# Substitutions in a minibinder against a Bacillaceae phosphodiesterase

The target was a glycerophosphoryl diester phosphodiesterase from Bacillaceae, and the site consisted mainly of loops with some flanking helix. All structures and binding outcomes described here were computed rather than measured.

Target sequence: MDIIGHRGFKRLYPENTMVGFKAASAFSIDGIECDVHWTKDEVPVIIHDAELERTTNGRGRVADHTWEELQLLDAGSYFDKKFKGEKIPSLRELAQWLQENNLTLHLELKEQLHTDNSNFVLSCISLLREHSLIRRTIISTFYHSYIREIKRQEPLLQTALLTKTPFRRGKKYANKVAADGIHIRHGVQASMYYGPWRRQGLTVRAYNVKRKQDYLRCLRAGVSGIITDDPEQMAELKFDRFVNS

Starting binder (67 residues): MKTFDEIVDDIEEILLELEPVVEEYADNRHARRHGRAHLTDDEMRRLNAQFDAIMARLRIPLLELMA

Binder helix 1 ran along target Y143, K164, F167, R168, R169 and Y173. The following loop and helix 2 met target R61, E111 and L113. Each design was compared with the working design, the best up to that point.

## E23G/A37E

Adding E23G/A37E was predicted to make binding much weaker, and the pair was discarded. Binder E23 (helix 1) had formed a salt bridge with target K164, and A37 (loop) had rested against target G60 and R61. No reliable complex emerged, perhaps because glycine removed the charge pair or glutamate crowded a close contact.

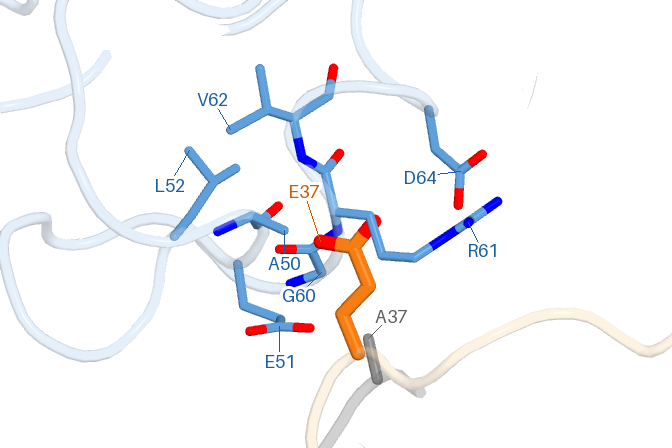
A37E overlaid on the earlier pose near target G60 and R61, with the old side chain gray, the new one orange and target residues blue. The close-ups each come from a single predicted structure, whose polar contacts are dashed; a bond that most other predictions lack is treated as absent in the text.

## E6F/L47F

Judged against the working design, E6F/L47F greatly diminished predicted binding and was dropped. Binder E6 (helix 1) had made a backbone hydrogen bond with target R169, while L47 (helix 2) had grazed target L113. The variant could not be placed with confidence, leaving the cause unresolved.

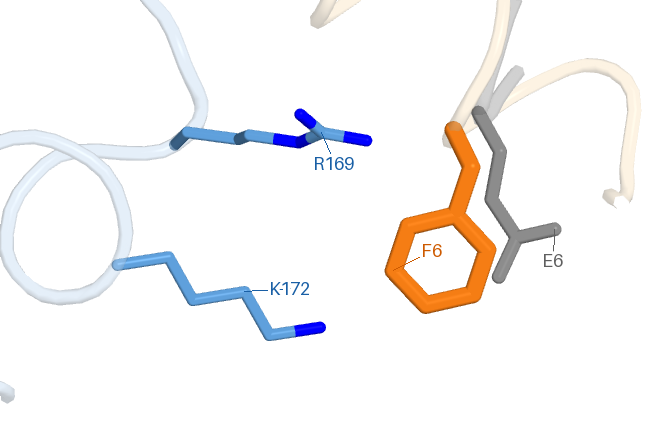
E6F overlaid on the earlier pose near target R169 and K172.

## D27R/A53P

Following D27R/A53P, the binder was expected to bind more tightly, and both substitutions were kept. Neither position had made steady contact. R27 (helix 1) now brushed target E51, while P53 (helix 2) remained uninvolved. A positive charge plausibly suited this acidic loop, but the contacts did not fully explain the gain, since binder E6 and E13 lost interactions with target R169, and E13 its salt bridge with K176.

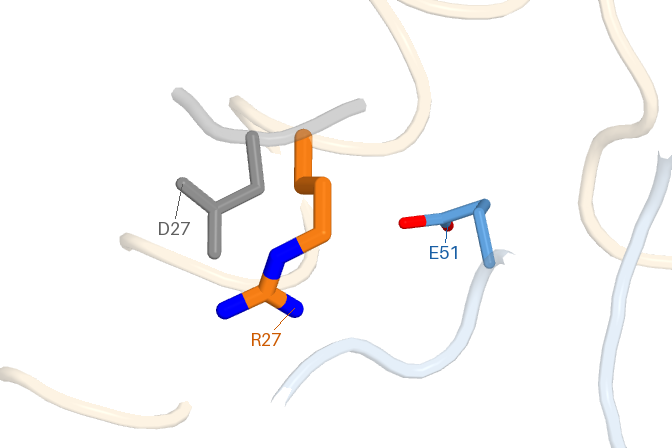
D27R beside target E51.

## E24Q/L47Q

The predicted effect of E24Q/L47Q was strongly negative, and neither was retained. Binder E24 (helix 1) had packed against target L113, whereas Q24 only skimmed target E111 and Y143. Q47 still met L113, but a polar amide probably suited that hydrophobic neighbor less than leucine did.

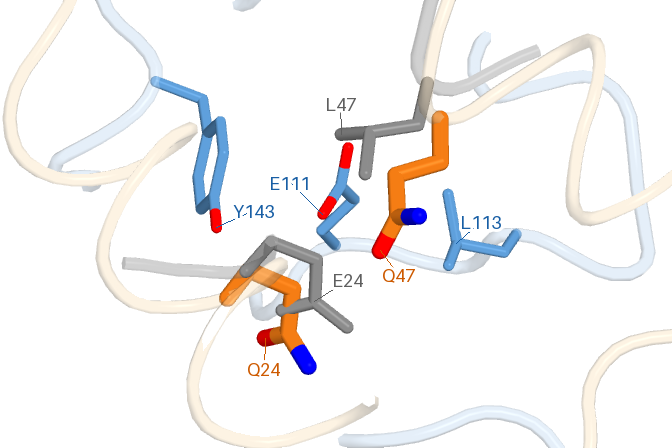
E24Q/L47Q with target E111, L113 and Y143.

## D9Q/A37E/T40Y/L47I

Following D9Q/A37E/T40Y/L47I, the modelled complex showed severely impaired binding, so the working design stood. Binder D9 (helix 1) had formed a salt bridge with target R168, which glutamine could not reproduce. Loop residues A37 and T40 had lain by target R61, and L47 against L113. With no dependable pose, no single substitution could be blamed.

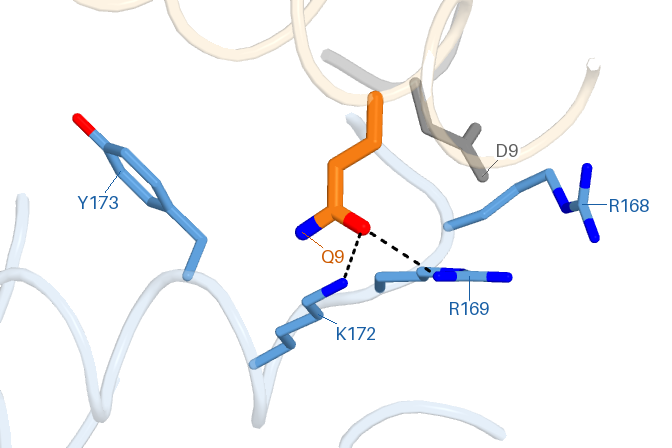
D9Q near target R168 and R169.

## R46K/R57M

Adding R46K/R57M in helix 2 was expected to weaken binding greatly, and the pair was rejected. Binder R46 had hydrogen-bonded to the target L113 backbone and packed against L113 and T115, while R57 had sat near the like-charged target K176. No well-defined complex resulted. Lysine may have been unable to replace arginine's broad hydrogen-bonding group.

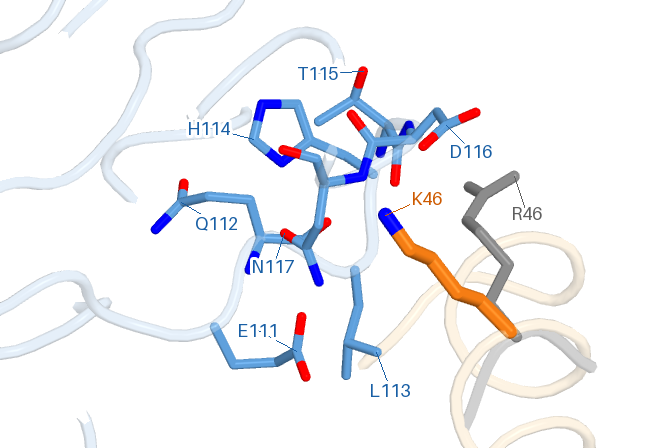
R46K overlaid on the earlier pose near target L113, H114 and T115.

## L47F/Q50N

Relative to the working design, L47F/Q50N reduced predicted binding and was set aside. F47 still packed against target L113. Binder Q50 (helix 2) had hydrogen-bonded to target E111 and Y146, but the shorter asparagine reached only E111. Reduced reach or the bulkier ring may have outweighed contacts gained along helix 1.

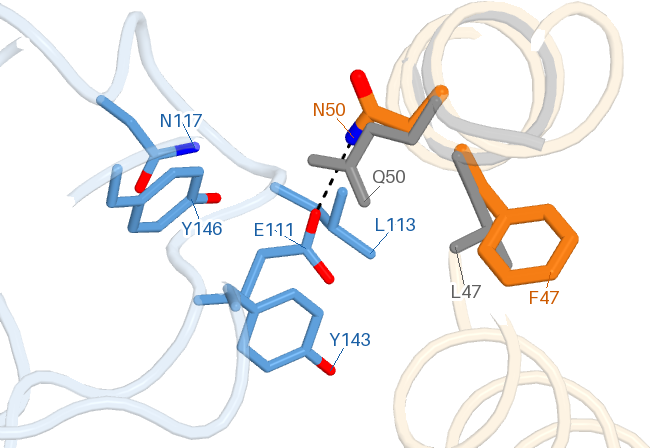
L47F/Q50N with target E111, L113 and Y146.

## A31R/Q50M

With A31R/Q50M, the binder was predicted to hold the target more tightly, and both were carried forward. Binder A31 (helix 1) had made no steady contact, whereas R31 packed against target E51 and formed a salt bridge with it. M50 exchanged glutamine's hydrogen bonds for packing against target E111 and Y143, suggesting that a long nonpolar side chain could serve there.

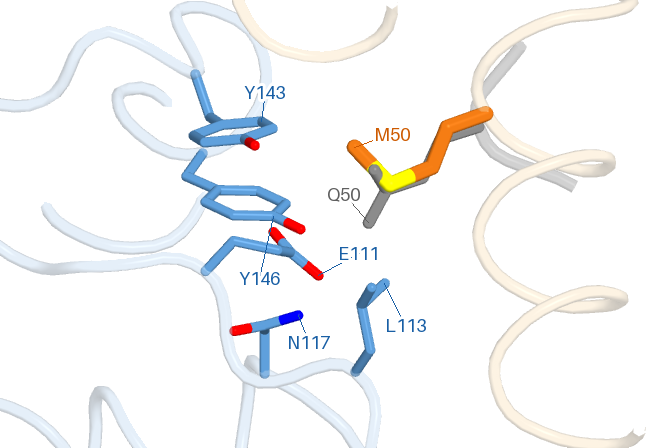
Q50M with target E111, Y143 and Y146.

## P20A/R36D

The computed effect of P20A/R36D on binding was negative, and the pair was not kept. A20 (helix 1) still met target F142 and Y143, but with less surface than proline and without the backbone hydrogen bond to Y143. In the binder loop, D36 lost arginine's light contact with target E53, possibly through charge repulsion.

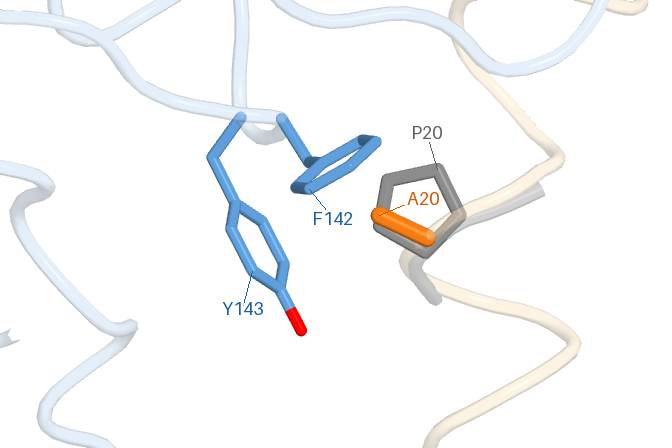
P20A against target F142 and Y143.

## D9I/E19D/L47F/R57K

After D9I/E19D/L47F/R57K, the complex showed much poorer predicted binding, and the set was discarded. I9 still packed against target R168 and R169 but lost the R168 salt bridge, a plausible cost. D19 (helix 1) grazed target T165 but no longer K164, F47 stayed against target L113, and K57 made no steady contact.

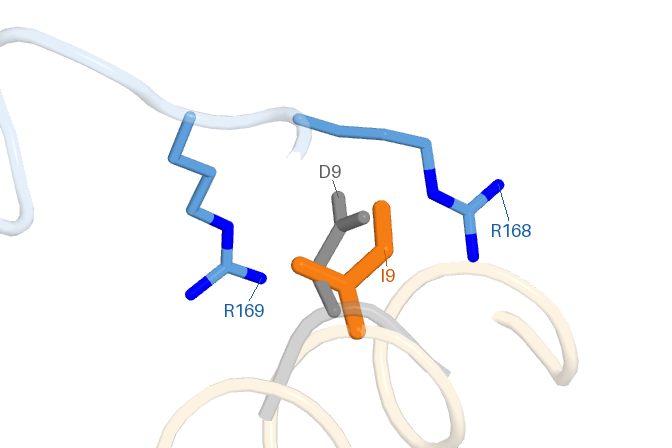
D9I with target R168 and R169.

## E24R/R27E

Introducing E24R/R27E was predicted to make binding weaker, leaving the working design unchanged. R24 packed against target L113 as glutamate had. Binder R27 had lightly touched target Y143, whereas E27 placed a negative charge near target E51, which probably contributed to the loss.

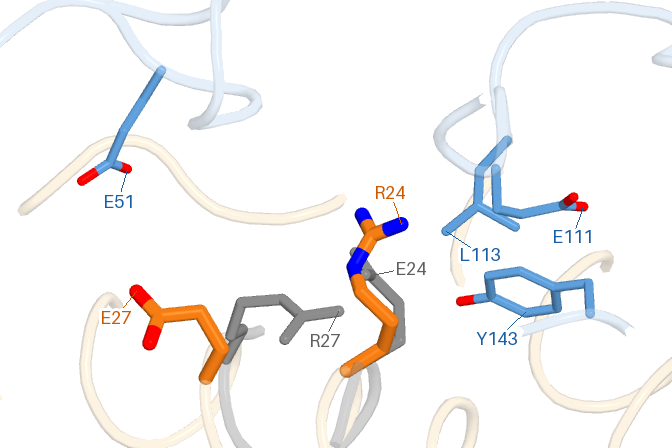
E24R/R27E with target E51, L113 and Y143.

## P20I/V21L

Compared with the working design, P20I/V21L sharply diminished predicted binding and was dropped. Binder P20 had nestled against target F142 and Y143, and its neighbor V21 had skimmed Y143. No reliable pose was obtained. Since alanine at position 20 had also accompanied a loss, proline's particular shape may have mattered, although neither replacement was tested alone.

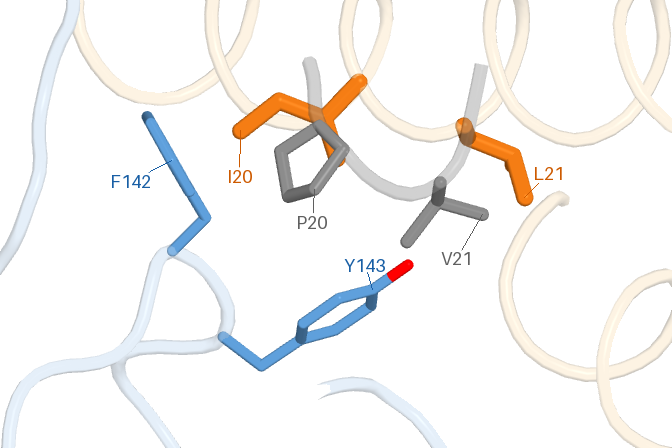
P20I/V21L overlaid on the earlier pose near target F142 and Y143.

## E12Q/E23D/E24D/R31L

Following E12Q/E23D/E24D/R31L, all in helix 1, the binder was expected to bind more tightly and became the working design. Q12 remained a glancing contact near target F167 and R168, and D23 preserved the salt bridge with target K164. D24 traded packing against target L113 for a hydrogen bond to Y143, despite approaching the like-charged E111. L31 still packed against target E51, while binder R27 took over that salt bridge and also paired with target D49. This rearrangement may have underlain the gain.

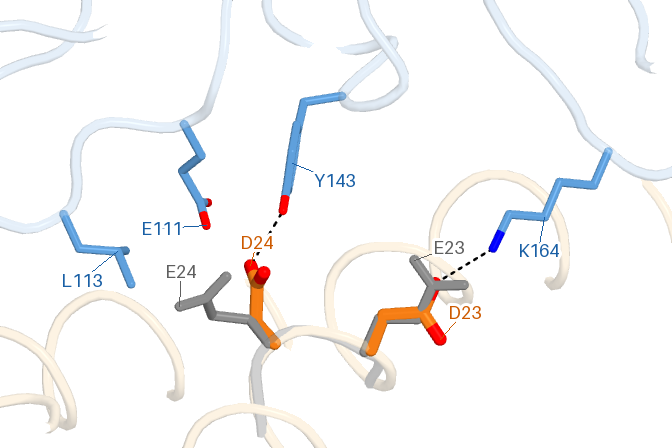
E23D/E24D with target E111, L113, Y143 and K164.

## E6K/L16G/E17L/E19A

The predicted effect of E6K/L16G/E17L/E19A, also in helix 1, was strongly negative, and none was retained. Binder L16 had packed against target F167 and Y173, whereas E6, E17 and E19 had made only glancing contacts. The variant lacked a dependable pose, plausibly because glycine removed this hydrophobic contact and loosened the helix.

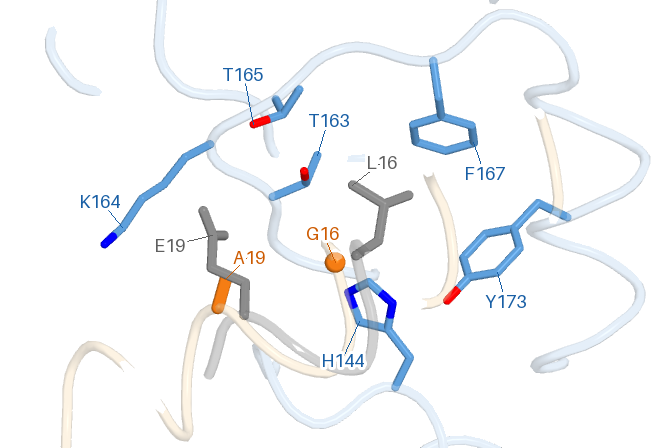
L16G/E19A overlaid on the earlier pose near target K164, F167 and Y173.

## Q12D/D24R/R27S/R46D

Following Q12D/D24R/R27S/R46D, the modelled complex showed greatly impaired binding, and the set was rejected. D12 and S27 made no steady contact, so the bridges from position 27 to target D49 and E51 disappeared. R24 paired with target E51 but gave up the Y143 hydrogen bond. D46 only grazed target L113 and H114, whose backbone arginine had hydrogen-bonded. Losing both arginines was probably costly.

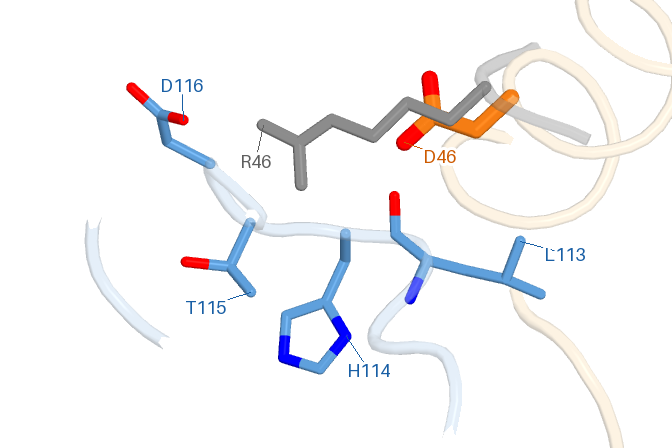
R46D near target L113, H114 and T115.

## The resulting binder

The best design carried E12Q/E23D/E24D/D27R/A31L/Q50M/A53P relative to the start. It was predicted to bind far better, with a confidently modelled interface.

Final sequence: MKTFDEIVDDIQEILLELEPVVDDYARNRHLRRHGRAHLTDDEMRRLNAMFDPIMARLRIPLLELMA

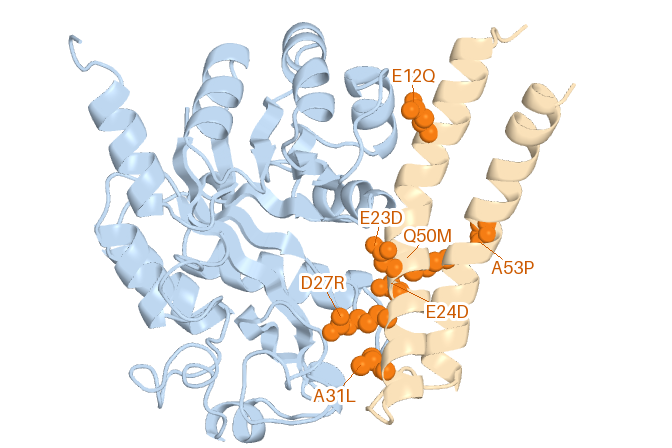
The final complex, with the target pale blue, the binder pale orange and side chains differing from the start as orange spheres.

## What the predictions favored

Because substitutions always came in groups, these preferences were inferred. The predictions favored matching charge to each patch: acidic binder residues at 9, 10 and 13 for target R168 and R169, at 23 for K164 and at 43 for R61, and arginine at 27 for target D49 and E51.

Nonpolar packing came from binder L16 against target F167 and Y173, P20 against F142 and Y143, L39 and L47 against L113, and M50 against E111 and Y143. Binder D24 hydrogen-bonded to target Y143, and R46 to the backbone of L113 and H114.

Changes to avoid, on these predictions, included removing the charge at binder position 9, 23 or 27, placing glycine at 16 or glutamate at 37, and replacing P20, R46 or L47, even conservatively.